# Reading a minibinder interface on phosphoribosyl-AMP cyclohydrolase

The binder covers a patch of phosphoribosyl-AMP cyclohydrolase built around one exposed helix. Along that helix, glutamates border a nonpolar strip of leucine, methionine and alanine, while neighbouring loops and strands add an isoleucine and several charged side chains. The binder, 90 residues long, meets this surface with its second and fourth helices.

Target sequence: MQNDQDYGNKLNPAWDEKGLITAVLTDAKTGLLLMVAHMNKESFELSMATKEATFWSRSRKKIWRKGEESGHVMKIQEIRIDCDQDTLWLKVIPMGPACHTGAQSCFYRLVEDGHLVTIPKDKI

Starting binder sequence: SNVSEKEVEEAKADFVEIVGEAEEAFKDPKGRNKVYILMYELVRAHSKFGDHVKPAVLETVEKMRKKAEKYGNQELKEALERLAAMIRAN

Predicted starting complex, target first:
Amino acid sequence: MQNDQDYGNKLNPAWDEKGLITAVLTDAKTGLLLMVAHMNKESFELSMATKEATFWSRSRKKIWRKGEESGHVMKIQEIRIDCDQDTLWLKVIPMGPACHTGAQSCFYRLVEDGHLVTIPKDKI
Amino acid sequence: SNVSEKEVEEAKADFVEIVGEAEEAFKDPKGRNKVYILMYELVRAHSKFGDHVKPAVLETVEKMRKKAEKYGNQELKEALERLAAMIRAN
């Protein structure tokens, strides 16, 4: 009767049909939403072991550790999981820009009336 | 079961190579990413073969941890300790 996924204490991520879970990253100091990516079981376990965010690239079908070449790694401070365990929330200290474009956050464009408007850096 | 004995034996043989590769990576100033890739290979092997390789994976992680300690890499030593604990729990 009672749903263990919502109310139990067992870590049992609800991997999707491709073995993936959504990971949402925020800046641990400011709360700024930085990026969204995906993990499989192995990249999640590696992330927990190393405390550096490691993801699964759906397009490349391989793991990638954020900042592995640039040094702009995401130092994990806290991991939360949502109520039905299908989404992870990582609170991180980013060691540089979160976005490959050089932006502090990948969410640097506002959607307005069917168009994109770039948010100025000081307003992110 | 669906687990191939040949594949399990091949995985275990690869673990022997992993320890040597890790030691060379600990000596290399740019070897940190290689150590993470080796850790991933062990996690993937455990996910694929489960209890058939779990003792060998744990032994390999412990050997890597000792190498990290030998070369003064405290961060990776602690990462390997956490990895072993998570593998034991699964």

All structures and binding outcomes here are computed predictions, not measurements. Each variant is built on the current lead, the best design so far, and compared with it.

## The edge near target E52

Y36I changes a tyrosine on binder helix 2 that rests against target T50, E52 and R65 and hydrogen-bonds to E52. The variant shows essentially unchanged predicted binding. Isoleucine gives up E52, keeps T50 and R65, and reaches L46, so new nonpolar packing may offset the lost hydrogen bond. The starting design remains the current lead.

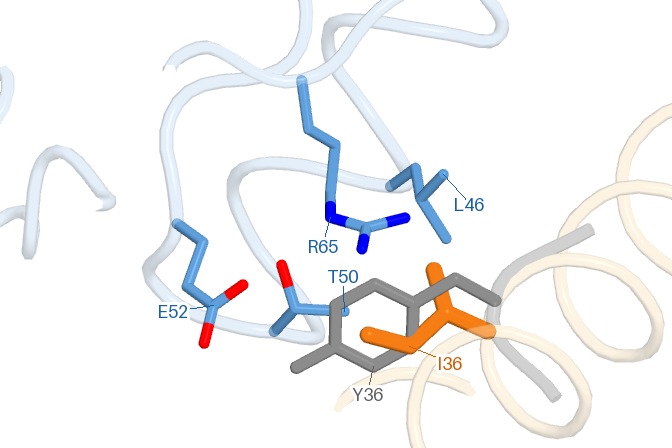
Y36I beside target L46, T50, E52 and R65, with the old side chain gray, the new one orange and target residues blue. Each close-up shows one of several predicted models, with close polar atoms joined by dashes; a bond that most other predictions lack is treated as absent in the text.

E75D shortens a glutamate on binder helix 4 that forms a salt bridge with target K75 but lies near the negative target E52. Set against the current lead, its modelled binding is about the same, and the swap is not kept. Aspartate makes no lasting contact, perhaps shedding an attraction and a repulsion together.

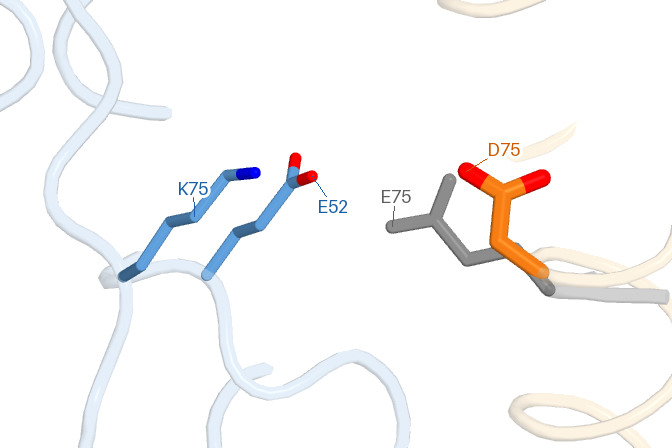
Binder swap E75D with target E52 and K75.

## Binder helix 2 along the target helix

V43I adds one carbon to a binder valine lying against target E42 and E45. It is predicted to improve binding greatly, and this variant becomes the current lead. Isoleucine holds both glutamates and extends to target L46. Burying that leucine plausibly outweighs the losses elsewhere: binder Y36's hydrogen bond, and the packing of binder A79 and L83 against target T50 and A49.

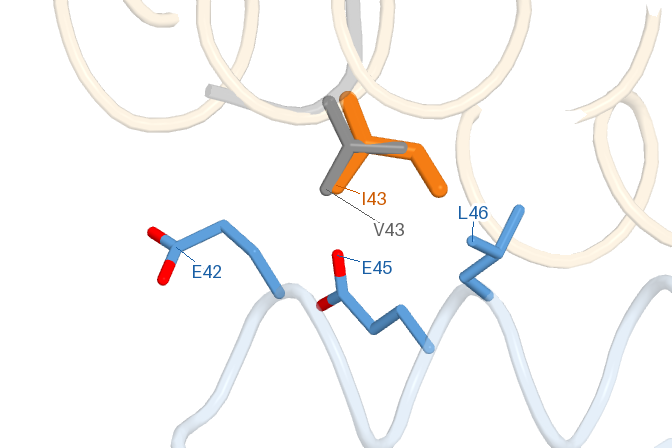
V43I with target E42, E45 and L46.

S47D replaces a serine, one turn further along the binder helix, that touches and hydrogen-bonds to target E42. My read of the prediction: probably a large loss in affinity. The binder adopts a different pose, with the aspartate paired to target K62. A negative charge beside E42 likely disfavors the original arrangement, and serine stays.

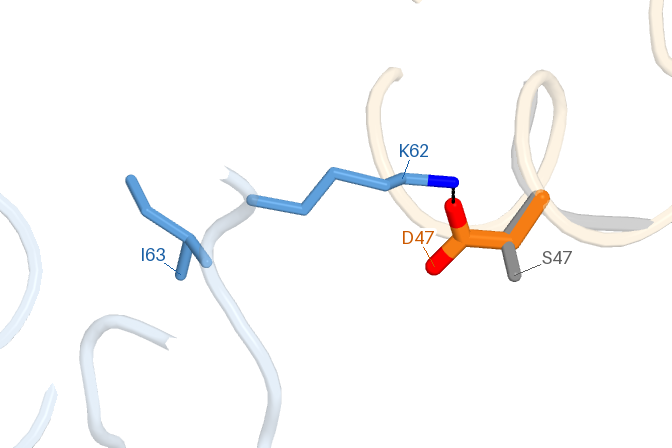
S47D with target K62 and I63, the old binder laid onto the new pose.

Y36I returns, now alongside binder I43. Here the tyrosine still contacts target T50, E52 and R65, but lacks its hydrogen bond. Weighed against the current lead, the variant's computed binding is judged better, and it takes over. Isoleucine again meets target L46, T50 and R65, while binder M39 eases off L46. The swap may pay this time because there is no hydrogen bond left to sacrifice. A swap's value can depend on its neighbours.

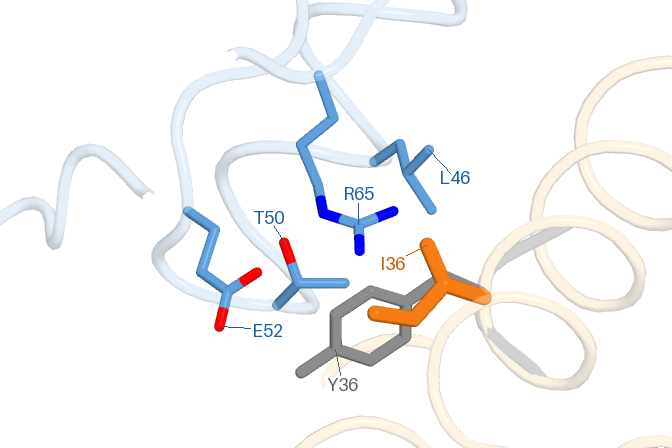
Y36I with target L46, T50, E52 and R65.

I43M puts an unbranched side chain where the binder's isoleucine contacts target E42, E45 and L46. The variant shows sharply reduced predicted binding and is dropped. Methionine reaches the same three residues, but its surroundings shift: binder Y40 and S47 lose packing against target L46 and E42, while binder M39, R44 and A79 gain contacts. A flexible chain may fill this space less snugly than a branched one.

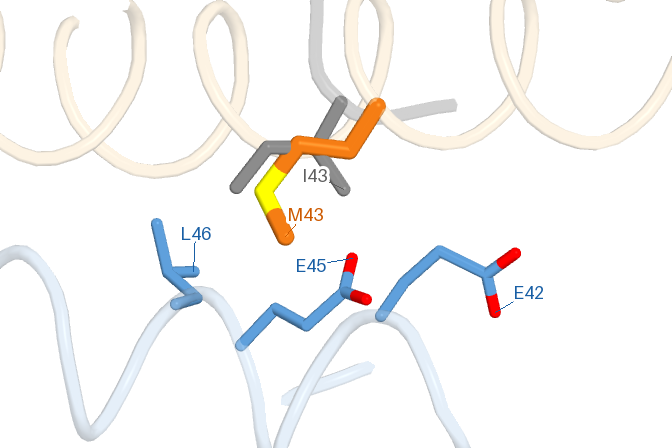
I43M with target E42, E45 and L46.

## Both ends of the target helix

R82Y replaces an arginine on binder helix 4 that hydrogen-bonds to the backbone of target A49 and lies against A49 and K51, despite the lysine's like charge. Next to the current lead, its modelled binding is far inferior. Tyrosine contacts target M48 and A49 without the hydrogen bond, and binder M86 loses its hold on both. Exposed carbonyls at the end of a helix suit arginine, so the ring probably removes an anchor while crowding a neighbour.

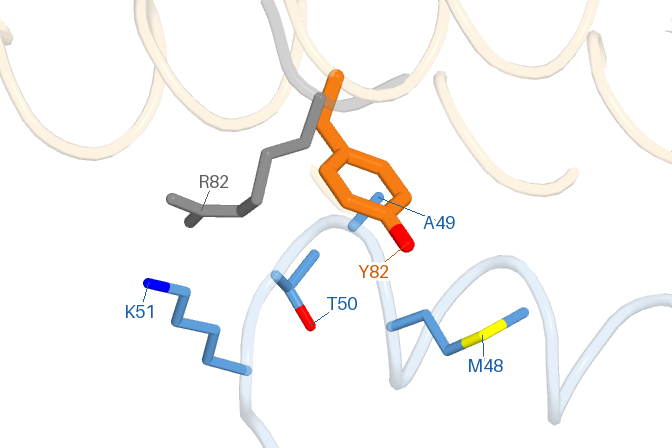
R82Y with target M48, A49, T50 and K51.

S47R and E75D come together, changing the serine bonded to target E42 and the glutamate near target E52. The pair is predicted to weaken binding severely. Arginine lies against target K41 and E42 and forms a salt bridge with E42, while aspartate has no stable partner. These contacts do not explain the drop. E75D was neutral in the starting design, which casts suspicion on S47R without isolating it.

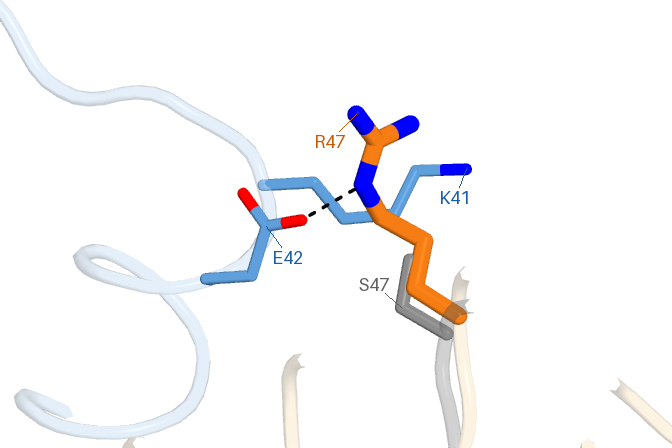
S47R with target K41 and E42.

## The strip around target L46 and A49

I43W, also paired with E75D, replaces the isoleucine against target E42, E45 and L46 while shortening the glutamate near target E52. I read this prediction as a probable steep fall in affinity. The binder cannot be placed reliably, so there are no new contacts to interpret. Tryptophan may simply be too bulky, though the two swaps are not separated here.

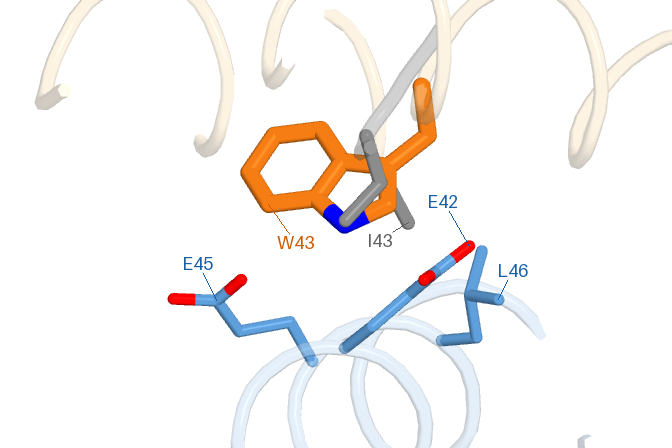
I43W with target E42, E45 and L46.

L83M alters a leucine on binder helix 4 that only grazes target A49 in the current lead. On comparison, the variant's predicted binding is judged worse. Methionine makes the same faint contact, so the interface offers no clear explanation. Leucine stays.

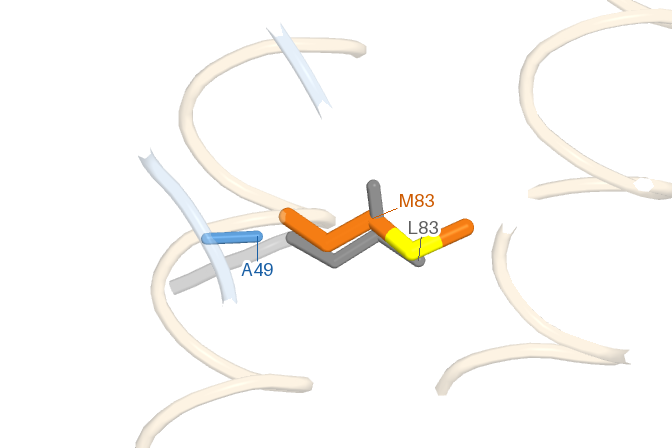
L83M with target A49.

M39R and I43Y change two positions a turn apart on binder helix 2. The methionine lightly brushes target L46, A49 and T50, and the isoleucine sits against target E42, E45 and L46. The variant shows greatly reduced binding in the prediction, with no dependable placement on the target. A charge over the nonpolar strip, a large ring beside it, or both could be responsible.

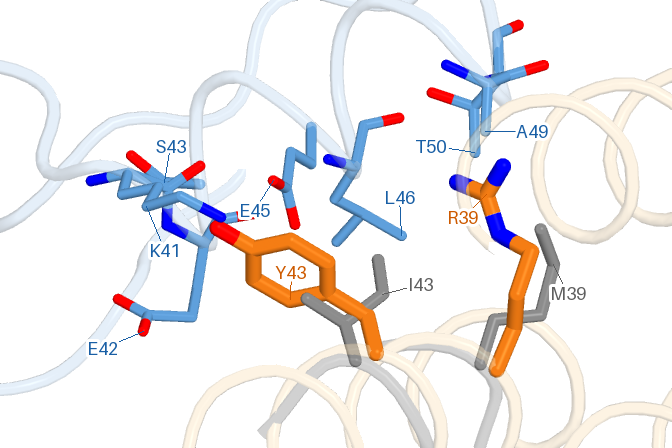
M39R and I43Y laid onto the earlier design's pose, with target K41, E42, S43, E45, L46, A49 and T50.

I43Y alone replaces that same isoleucine against target E42, E45 and L46. Set against the current lead, its computed binding is far inferior. Tyrosine retains those partners and hydrogen-bonds to E45, and binder Y40 and R44 gain polar contacts with target T54 and E42. However, binder I36 comes away from target L46 and T50. The ring seems to disrupt packing that the added polar bonds cannot replace.

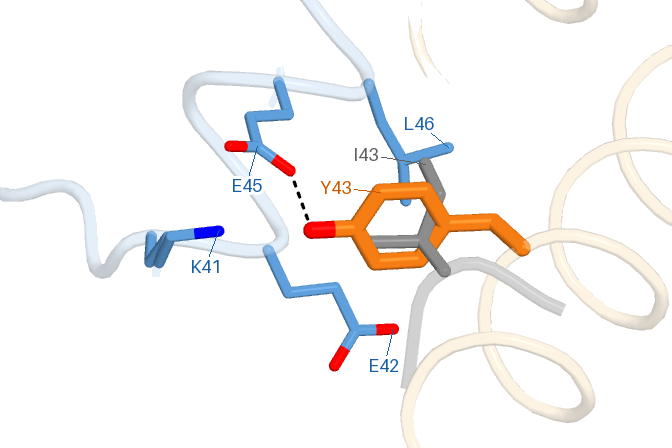
I43Y with target K41, E42, E45 and L46.

I36L moves a branch in the binder side chain that contacts target L46, T50 and R65, leaving its size unchanged. It is predicted to weaken binding greatly. Leucine keeps T50 and R65 but misses L46, although binder M39 and A79 pick up target L46 and T50. Since tyrosine also misses L46 at a smaller cost, that contact is probably only part of the story, with side-chain shape mattering too.

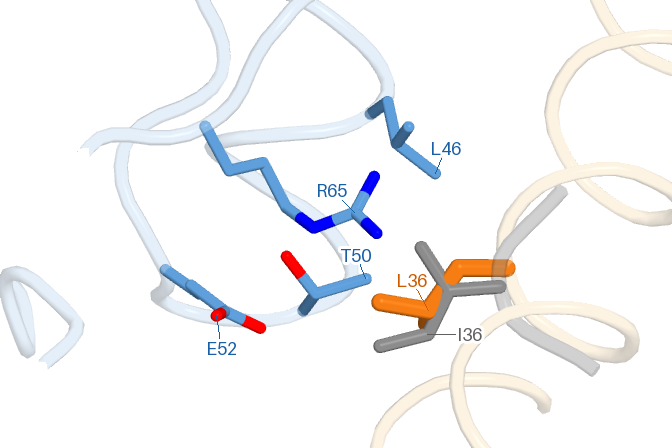
I36L with target L46, T50, E52 and R65.

M39E puts an acid in place of the binder methionine that skims target L46, A49 and T50. My reading is a probable large loss in predicted affinity. No trustworthy pose emerges. A carboxylate would likely be costly to bury over this strip, especially with target glutamates nearby. The current lead still carries just V43I and Y36I.

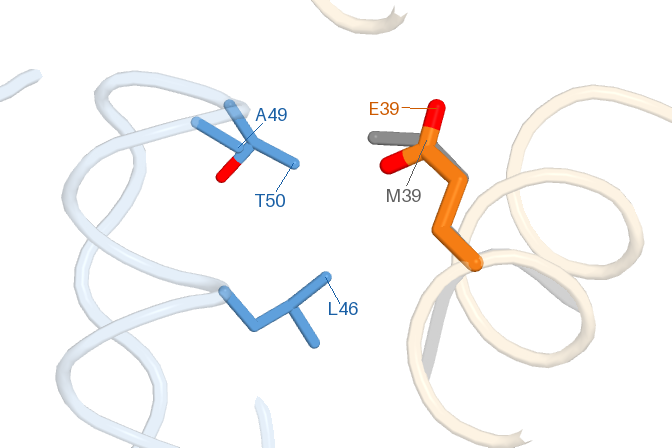
M39E laid onto the earlier design's pose, with target L46, A49 and T50.

## The flanks and binder helix 4

R32M and R44L remove two arginines from binder helix 2. The first forms a salt bridge with target E52 near the positive target R65, and the second just reaches target E42. Compared with the current lead, the variant's modelled binding is judged worse. Methionine hardly meets E52, while leucine settles against E42. The lost salt bridge is a plausible cause, but neither swap is tested alone.

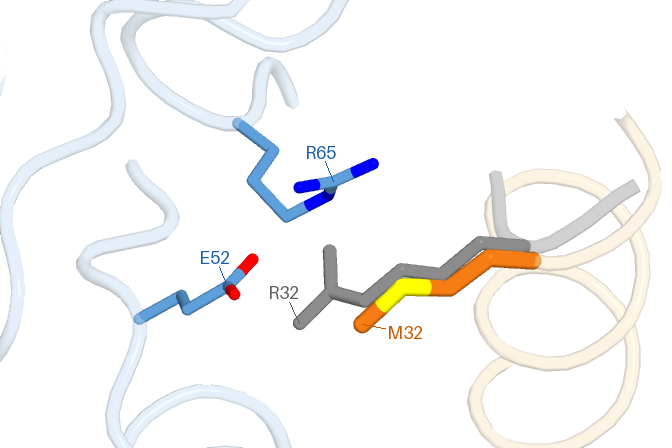
R32M with target E52 and R65.

R82W replaces the binder arginine that bonds to the backbone of target A49 and leans on A49 and K51. The variant shows much weaker predicted binding. Like tyrosine, tryptophan contacts target M48 and A49, lacks the backbone bond and costs binder M86 its contacts with both residues. Two rings producing the same pattern strengthen the case for arginine as an anchor.

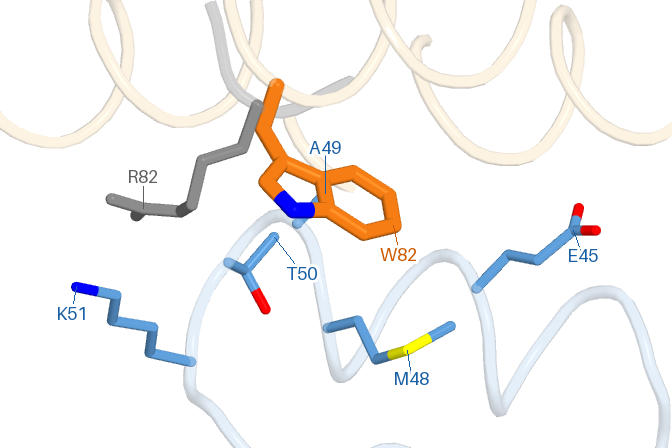
R82W with target E45, M48, A49, T50 and K51.

I37N and M86I change a binder helix 2 isoleucine that brushes target I63 and a helix 4 methionine resting on target E45, M48 and A49. Set against the current lead, the variant's predicted binding is superior, and both swaps carry forward. Asparagine makes no persistent target contact, while the new isoleucine keeps all of methionine's partners. A more rigid side chain may pack there at less cost, but the credit cannot be divided between the swaps.

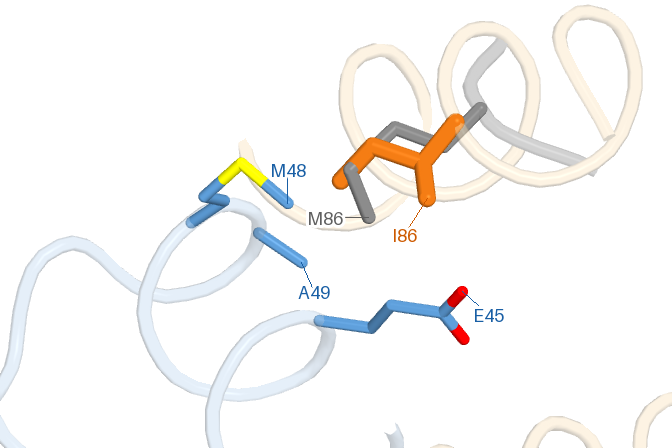
M86I with target E45, M48 and A49.

## Binder helix 2, from centre to rim

I43L rearranges the branching of the binder side chain against target E42, E45 and L46. It has no appreciable effect on predicted binding, so isoleucine stays. Leucine keeps the same partners, and binder M39 takes over from Y40 in touching target L46. Unlike binder position 36, this site appears to accept either isomer.

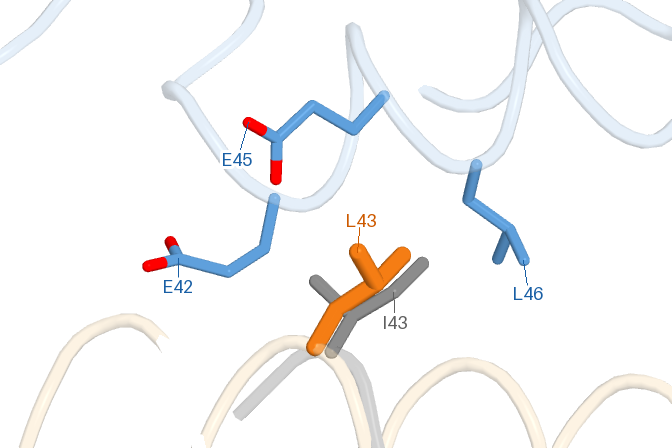
I43L with target E42, E45 and L46.

R32Y and N33L replace the binder arginine paired with target E52 and the asparagine hydrogen-bonded to target R65. My read of this prediction: probably a loss in affinity, and neither swap is kept. Tyrosine touches and hydrogen-bonds to E52, while leucine only grazes target R65 and E68. This charged rim likely prefers the original polar partners, though their separate contributions are unknown.

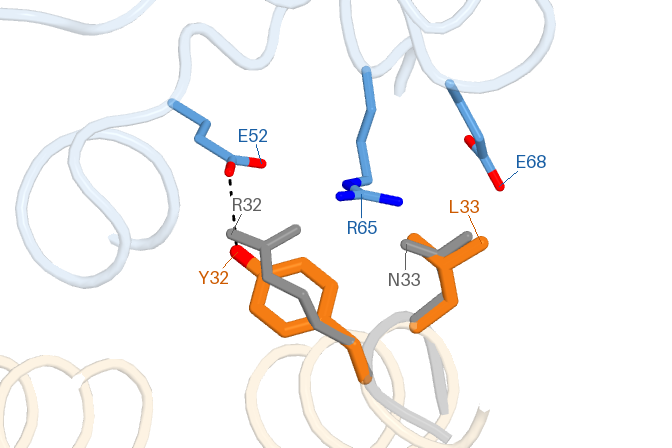
R32Y and N33L with target E52, R65 and E68.

## The whole interface

The best design overall carries Y36I, I37N, V43I and M86I. Its predicted binding is far better than that of the start, and its interface is modelled with confidence.

Final binder sequence: SNVSEKEVEEAKADFVEIVGEAEEAFKDPKGRNKVINLMYELIRAHSKFGDHVKPAVLETVEKMRKKAEKYGNQELKEALERLAAIIRAN

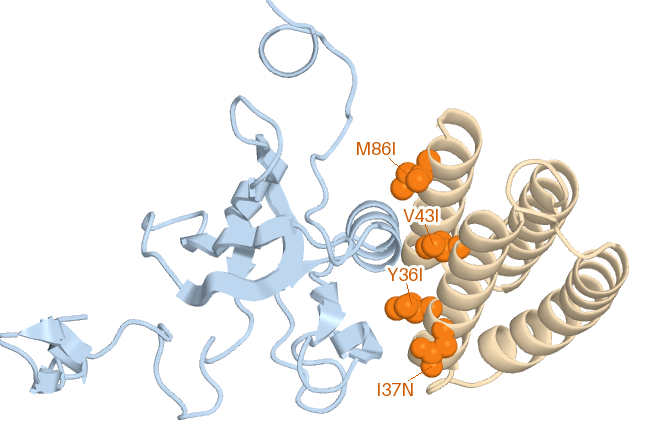
The final complex, with the target pale blue, the binder pale orange and side chains that differ from the start as orange spheres.

The predictions favor medium-sized, branched nonpolar side chains around target L46. That means isoleucine at binder position 36 and isoleucine or leucine at 43, with binder Y40 between them spanning target L46 and I63. On binder helix 4, L83 meets target A49 and I86 covers target E45, M48 and A49, although I86 is supported only in company with binder N37.

Around this centre, the predictions favor keeping the binder's polar partners: a small S47 bonded to target E42, R82 bonded to the backbone of target A49, and, on the evidence of paired swaps, R32 and N33 facing target E52 and R65. In the binder, they disfavor aromatic rings at 43 and 82, methionine at 43 and 83, leucine at 36, and acids at 39 and 47, where arginine is also suspect. On this surface, a close fit appears to matter more than extra bulk or an added salt bridge.